# Designing a minibinder against a DUF5069 protein

The target is a bacterial DUF5069 domain-containing protein.

Target sequence: MENLDKVRLLAPDLRDGKDFPRSPRETLAGYVIAARVVDKCRADLAGWLGEYGTNCPLDRVWLDFAEIDYDELRGFLATGASDEQVEEWIRERAKQKTAEEIVPWNNQQRDRRLSDVPVELQVFMEGYVKQFVPRNKVVYTLFDIYDYEEQRA

Starting binder sequence: GERRRRRRRRSMLDLFLEIFELYEDPEFRNLLAEFIRAKSSDNPFFSSSASFSDDDFVFPFEDDNGRVLYFPLNESIQDEIRELIQEFRKKKQ

Modelled complex:
Amino acid sequence: MENLDKVRLLAPDLRDGKDFPRSPRETLAGYVIAARVVDKCRADLAGWLGEYGTNCPLDRVWLDFAEIDYDELRGFLATGASDEQVEEWIRERAKQKTAEEIVPWNNQQRDRRLSDVPVELQVFMEGYVKQFVPRNKVVYTLFDIYDYEEQRA
Amino acid sequence: GERRRRRRRRSMLDLFLEIFELYEDPEFRNLLAEFIRAKSSDNPFFSSSASFSDDDFVFPFEDDNGRVLYFPLNESIQDEIRELIQEFRKKKQ
Repeated sequence: MENLDKVRLLAPDLRDGKDFPRSPRETLAGYVIAARVVDKCRADLAGWLGEYGTNCPLDRVWLDFAEIDYDELRGFLATGASDEQVEEWIRERAKQKTAEEIVPWNNQQRDRRLSDVPVELQVFMEGYVKQFVPRNKVVYTLFDIYDYEEQRA
Repeated sequence: GERRRRRRRRSMLDLFLEIFELYEDPEFRNLLAEFIRAKSSDNPFFSSSASFSDDDFVFPFEDDNGRVLYFPLNESIQDEIRELIQEFRKKKQ
């Protein structure tokens, strides 16, 4: 099986709202955001990225913390690596990080609230939320926006 | 269409995060304020916030002098801000 065929068996089809990447809340190798980054990278390799962008500001929050170069991750994913293989690859790069370092970082990301950004950005996001988030949902955190837009909660 | 609306939504959220990442840098805040001021002098972008609904994409910005500027974030303006961010990051290298 060629590498692209293996990637396509694993990649979500992110075009036209068909599928979504995993929630930023989902963990991979113990890190929030990471599963989402992997999904978007697989989709990009498959030609199925659609409206999403890779190596975006949210992705960099995890990549910088884990000290992972995006292009190296992409090269590994291009081999058709499974989630299990990717987790091992990630752990090898981050072996100096302990649960006592990762878990509080995860919680910090989970707790990033819109009310904690500068007021100008809060006003901007009020318009965004009212237009793109269902009216019956209350948004508190950045991660809420992704999950509501992608119909997970 | 629907694809264009989804692309616009995704790119706006990424733009928000880009601005948020840079917003603590006073040099970036001043650059953004100068951009907004230049646009508002040529256009009715600025005005009382009473002219905008809650659903409008309006970016209020307070510069280092305490002046608050408002302008709508249409697609063209968003693209210009993306270019501004790109230039700012290059200058910081």

Every structure and outcome here reflects how a computational model sees the interface, and none comes from an experiment.

1. What do the binder replacements M12L+F57V do to the starting design? Predicted binding is stronger, and this variant becomes the reference. In the binder's first helix, leucine 12 rests against the target's F124 and Y128, just as methionine did. The loop residue F57 used to lie across the target's G127, Y128, Q131 and F132, whereas the smaller valine meets only F124. A large ring is apparently unnecessary there, although either replacement could account for the gain.

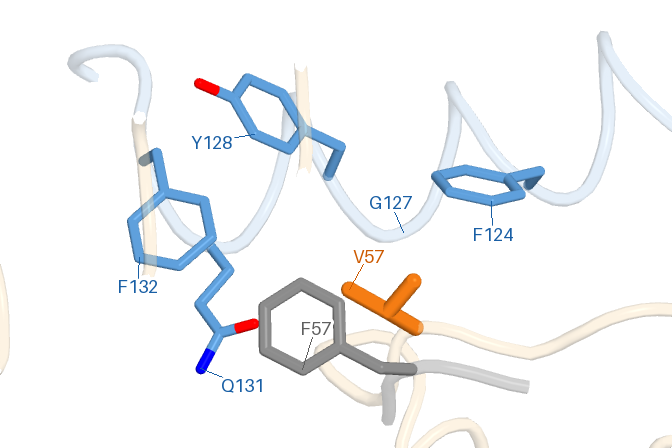
F57V near the target's F124, Y128, Q131 and F132, with the old side chain in gray, the new one in orange and target residues in blue. Throughout, dashed lines are the polar contacts of just the one model drawn; only those that persist from model to model count as bonds in the text.

2. How does the binder respond to R10H+Y23M, both in the first helix? It is predicted to bind much worse, so the reference stays. R10 touched the target's E51 and hydrogen-bonded to Y52, while histidine sits against the target's F20 and Y52 without that bond. Y23 lay on the target's P118, E120 and L121 and hydrogen-bonded to E120, but methionine finds no lasting partner. The binder shifts, and its R3 loses salt bridges to the target's D16 and E51. Disturbing two distant parts of the helix may have unseated it.

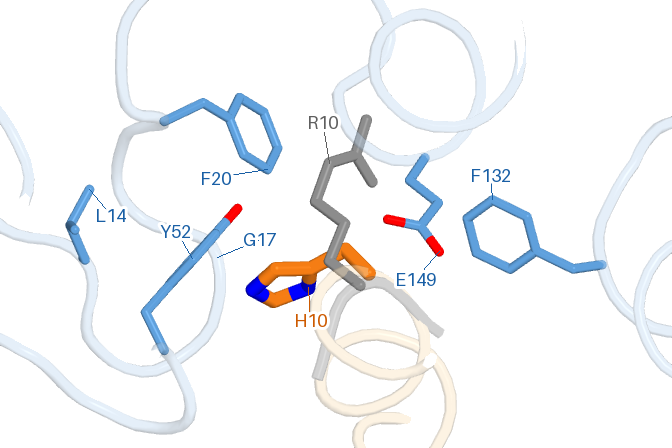
R10H near the target's F20, Y52 and E149, with the old binder superimposed on the new pose.

3. What about L12H+P60A? The pair is predicted to be severely damaging and is dropped. In the reference, the binder's L12 sits against the target's F124 and Y128, and P60, in its first strand, sits against E120 and V123. The variant has no reliable placement, so its contacts cannot be read. Polar histidine may suit that aromatic surface poorly, and alanine gives up proline's rigidity, but the two effects cannot be separated.

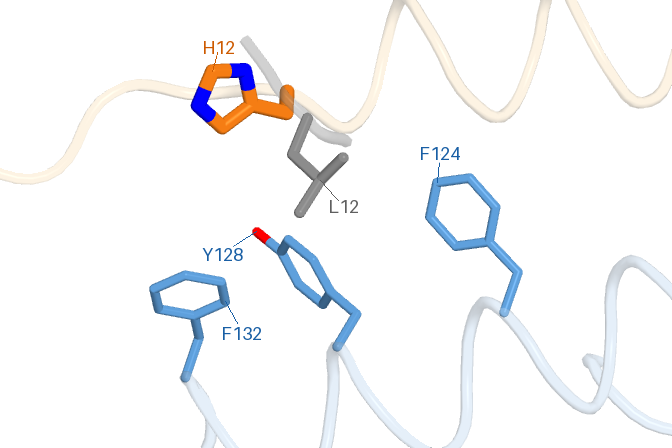
L12H beside the target's F124, Y128 and F132, with the variant overlaid on the earlier design's pose.

4. What happens with Y23F, which removes a hydroxyl group? The replacement is predicted to be tolerated, with no real gain, and the reference is kept. Phenylalanine cannot make tyrosine's hydrogen bond to the target's E120, but it still covers P118, E120 and L121. The ring therefore seems to matter more than the hydrogen bond.

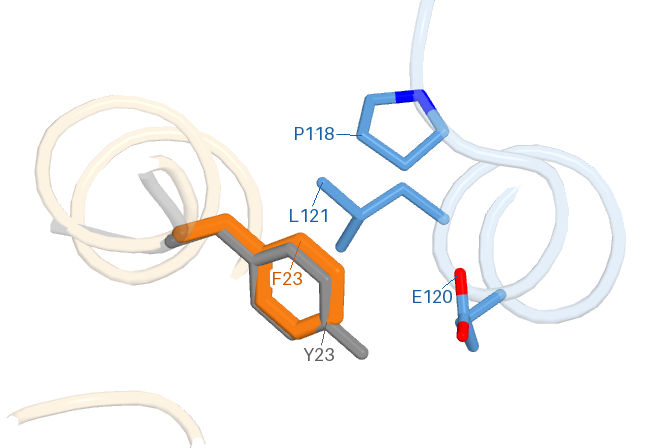
Y23F beside the target's P118, E120 and L121.

5. How does F16I, in the middle of the first helix, fare? Predicted affinity is far lower, and the variant is set aside. The binder's F16 nestled among the target's L121, F124 and M125. Isoleucine touches F124 and Y128 instead, the pose moves, and the binder's R3 loses its salt bridges to the target's D16 and E51. Both side chains are hydrophobic, so shape is the likely issue: a shorter, branched residue may not fill the space that holds the flat ring.

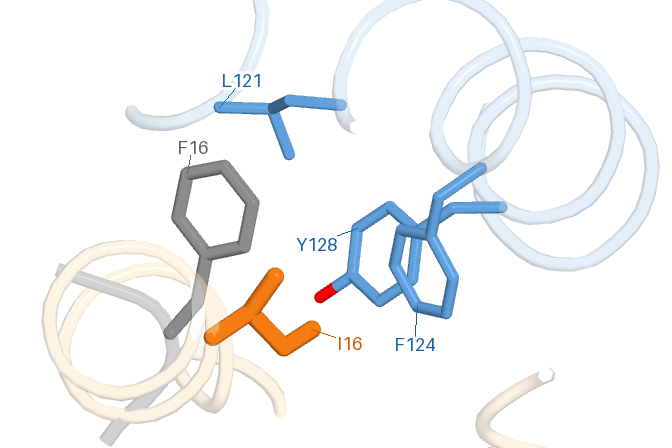
F16I near the target's L121, F124 and Y128, with the old binder superimposed on the new pose.

6. What does F59M do in the first strand? Predicted binding is essentially unchanged, and the reference stands. By this stage the binder's F59 leans only on the target's E120, and methionine just grazes E120 and L121. Elsewhere, the binder's D55 gains a backbone hydrogen bond to the target's Q131, while its R6 loses a salt bridge to the target's E51. Position 59 does not appear to need an aromatic ring.

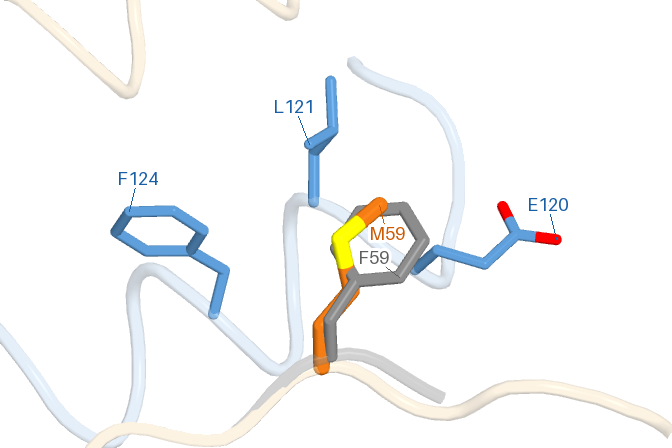
F59M near the target's E120, L121 and F124.

7. What comes of F20K+E24D? The calculation strongly disfavors this variant, and it goes no further. The binder's F20, in the first helix, covered the target's nonpolar V117, P118 and L121, while E24, in the following loop, had no persistent contact. The variant cannot be placed with confidence. Bringing a charged lysine onto a hydrophobic patch is a plausible cause, though E24D may contribute.

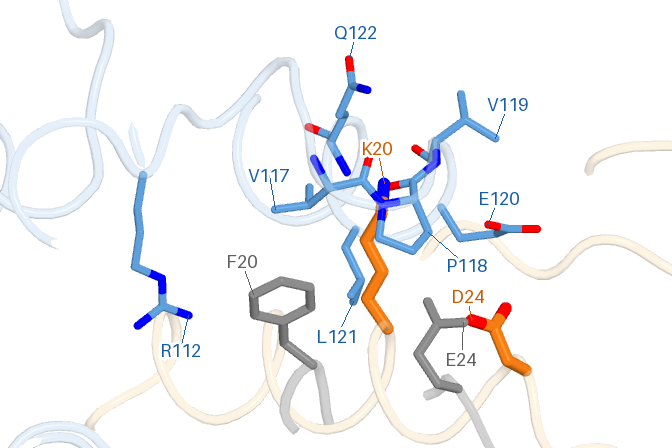
F20K and E24D near the target's R112, V117, P118 and L121, with the variant overlaid on the earlier design's pose.

8. What is the effect of R7Q+L73F? Predicted affinity is about the same, so neither replacement is kept. In the first helix, R7 rested on the target's E51, which glutamine only brushes. At loop position 73, phenylalanine meets the target's F124 as leucine did. The binder's R6 also loses its salt bridge to the target's D16, suggesting that the charged contacts at this end of the helix have some slack.

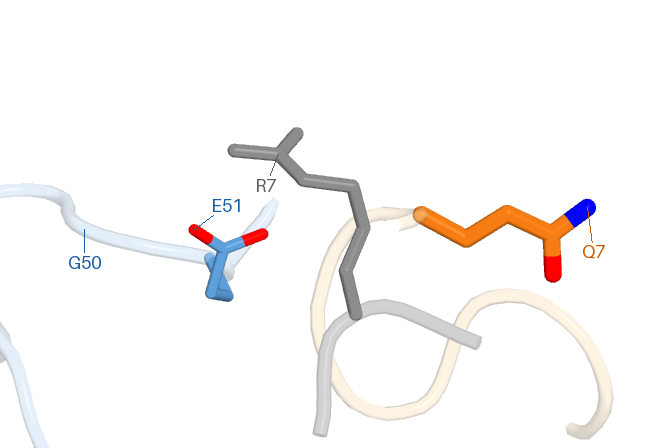
R7Q beside the target's G50 and E51.

9. Back in the strand, how does F59L compare? It is predicted to be advantageous and becomes the new reference. Leucine lies against the target's E120, just as phenylalanine did, so the contacts do not explain the gain. Since methionine made no difference here, the benefit may come from leucine's particular shape and not simply from removing the ring.

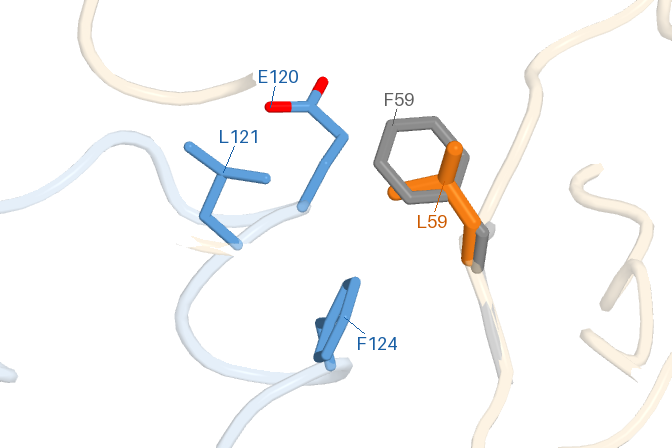
F59L near the target's E120, L121 and F124.

10. What follows from R3Y+L12V in the first helix? Predicted binding is weaker, and the reference is retained. The binder's R3 formed salt bridges with the target's D16 and E51, which uncharged tyrosine hardly reaches. Salt bridges from the binder's R6 to the target's D16 and from R9 to the target's E149 also disappear. Valine 12 keeps leucine's partners, the target's F124 and Y128, but is smaller and less suited to a helix. Lost charge pairing, a poorer fit at position 12, or both could be responsible.

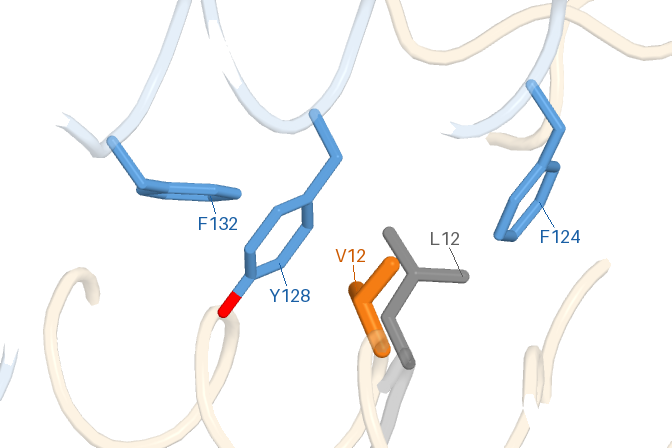
L12V beside the target's F124, Y128 and F132.

11. What does the same helix make of S11K+L13M+I19L? The calculation favors this variant, and all three replacements enter the reference. Neither serine nor lysine at position 11 holds a contact with the target. Methionine 13 keeps leucine's contacts with the target's Y128 and Y146 and also reaches I145, while leucine 19 adds the target's F124 to the existing L121 contact. Hydrogen bonds from the binder's R9 and Y23 are lost. Fuller hydrophobic packing may outweigh them, although no single replacement can be credited.

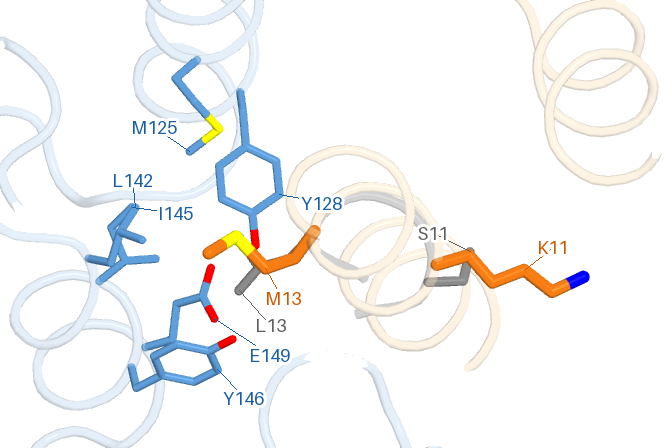
L13M and S11K, shown with the target's Y128, L142, I145 and Y146.

12. How does Y23V+P60I turn out? This variant is predicted to bind worse and is discarded. The binder's Y23 spanned the target's P118, E120 and L121, but valine reaches only P118. Isoleucine 60 keeps proline's contacts with the target's E120 and V123 and adds V119, and the binder's V58 gains a backbone hydrogen bond with the target's F124. These additions may not make up for losing the ring at position 23 or the proline's stiffness.

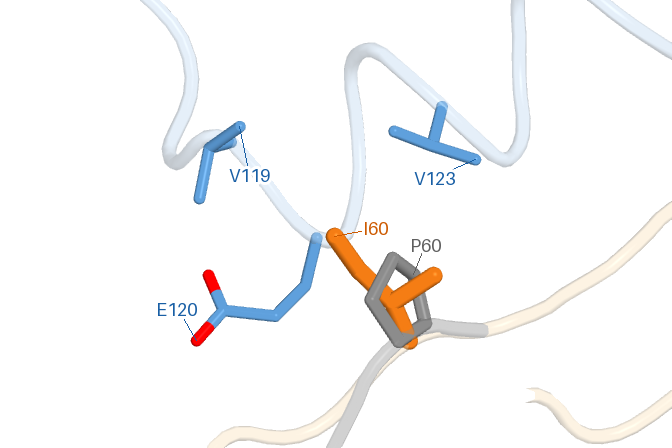
P60I beside the target's V119, E120 and V123.

13. What results from R5L+F16I+L17M, all in the first helix? Predicted binding is much weaker, leaving the reference in place. There, the binder's R5 hydrogen-bonds to the backbone of the target's Q131 and touches F132, F16 is surrounded by the target's V117, L121, F124, M125 and L142, and L17 meets P57 and L58. The variant settles into no dependable pose. F16I was very costly alone in variant 5 and is the likeliest cause, so little can be inferred about the other two.

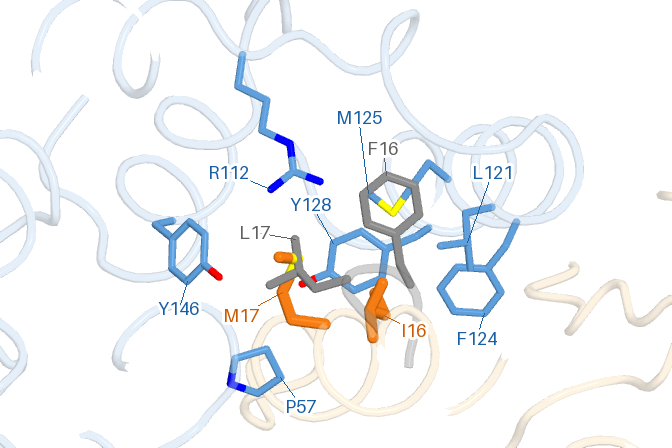
F16I and L17M, shown with the target's P57, L121, F124 and M125.

14. And what of F20A+N30R? The pair is predicted to be tolerated, but brings no advantage and is not adopted. The binder's F20 lay on the target's R112, V117, P118 and L121, whereas alanine makes only glancing contact with R112, V117 and L121. Position 30, in the second helix, stays clear of the target with either residue. Losing the ring seems to cost little, which suggests that variant 7 suffered from the lysine or from E24D.

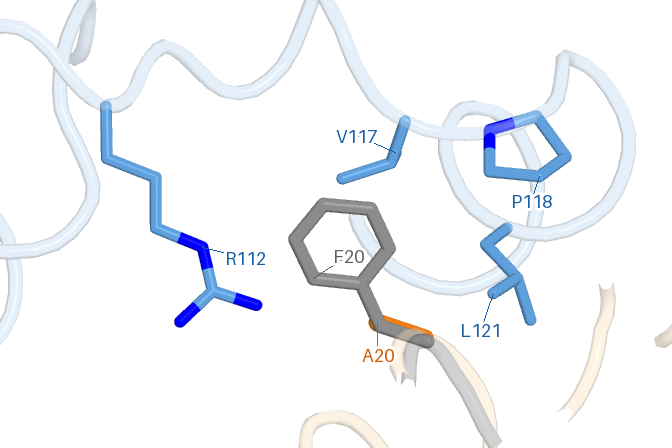
F20A near the target's R112, V117, P118 and L121.

15. How does Y23F behave in the present reference? Predicted affinity again hardly moves, and tyrosine stays. Both rings cover the target's P118, E120 and L121, and the reference already lacks the hydrogen bond to E120. The two aromatic residues look interchangeable, whereas the variants carrying methionine or valine here, each with a second replacement, were disfavored.

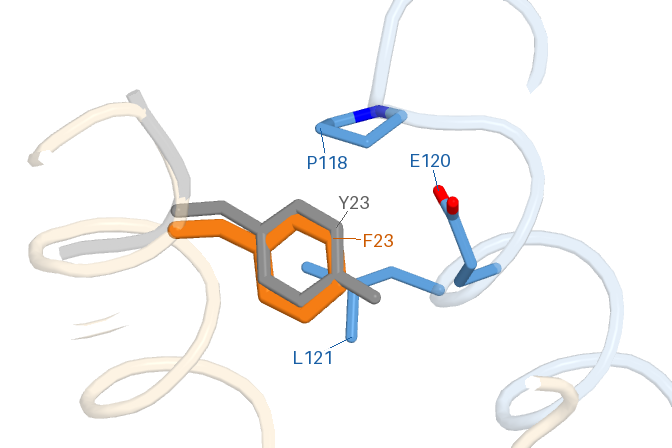
Y23F alongside the target's P118, E120 and L121.

16. What does R8Y do in the first helix? The calculation neither favors nor disfavors it, and the reference is unchanged. The binder's R8 had no stable partner, while tyrosine reaches the target's F132. At the same time, the binder's F16 loses touch with the target's V117. The new aromatic contact may be too peripheral to help, or may be offset by that loss.

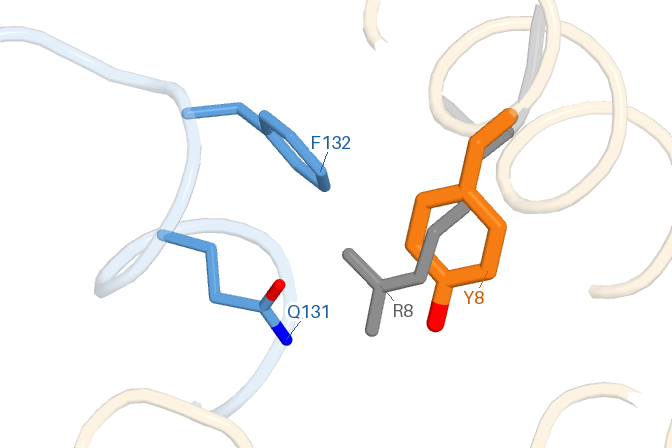
R8Y near the target's Q131 and F132.

The best design overall is variant 11, which carries S11K+M12L+L13M+I19L+F57V+F59L. It is predicted to bind far better than the starting design, with a confidently modelled interface.

Final binder sequence: GERRRRRRRRKLMDLFLELFELYEDPEFRNLLAEFIRAKSSDNPFFSSSASFSDDDVVLPFEDDNGRVLYFPLNESIQDEIRELIQEFRKKKQ

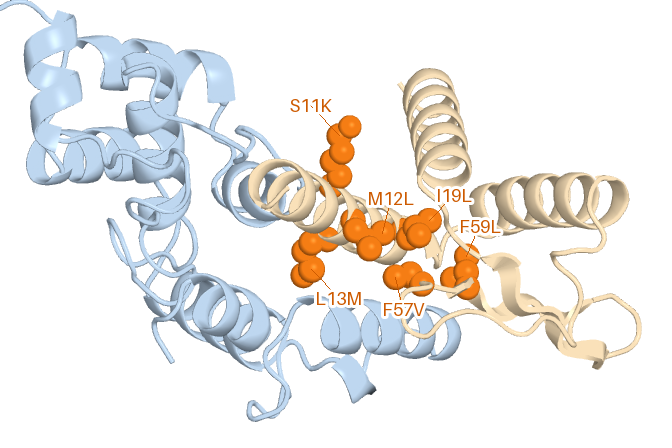
The whole final complex, with the target in pale blue, the binder in pale orange and the side chains that differ from the start as orange spheres.

For this target, the predictions favor a helix with a hydrophobic face laid against the target's L121, F124, M125 and Y128. The clearest preference is for phenylalanine at binder position 16. Around it, the favored set is leucine at 12 and 19 and methionine at 13, with L17 resting on the target's P57 and L58. An aromatic ring at binder position 23 appears to suit the target's P118, E120 and L121, with or without a hydroxyl, while position 20 accepts phenylalanine or alanine. Beyond the helix, the preferred design has modest nonpolar side chains at 57 and 59 and keeps proline at 60.

The predictions also lean toward keeping the binder's arginines at 3, 6, 9 and 10, which pair with the target's acidic D16, E51, E149 and E150, though none was replaced alone. The clearest thing to avoid is isoleucine at binder position 16. On the weaker evidence of combined replacements, the calculation also disfavors histidine or valine at 12, lysine at 20, nonaromatic residues at 23, and giving up R3, R10 or P60.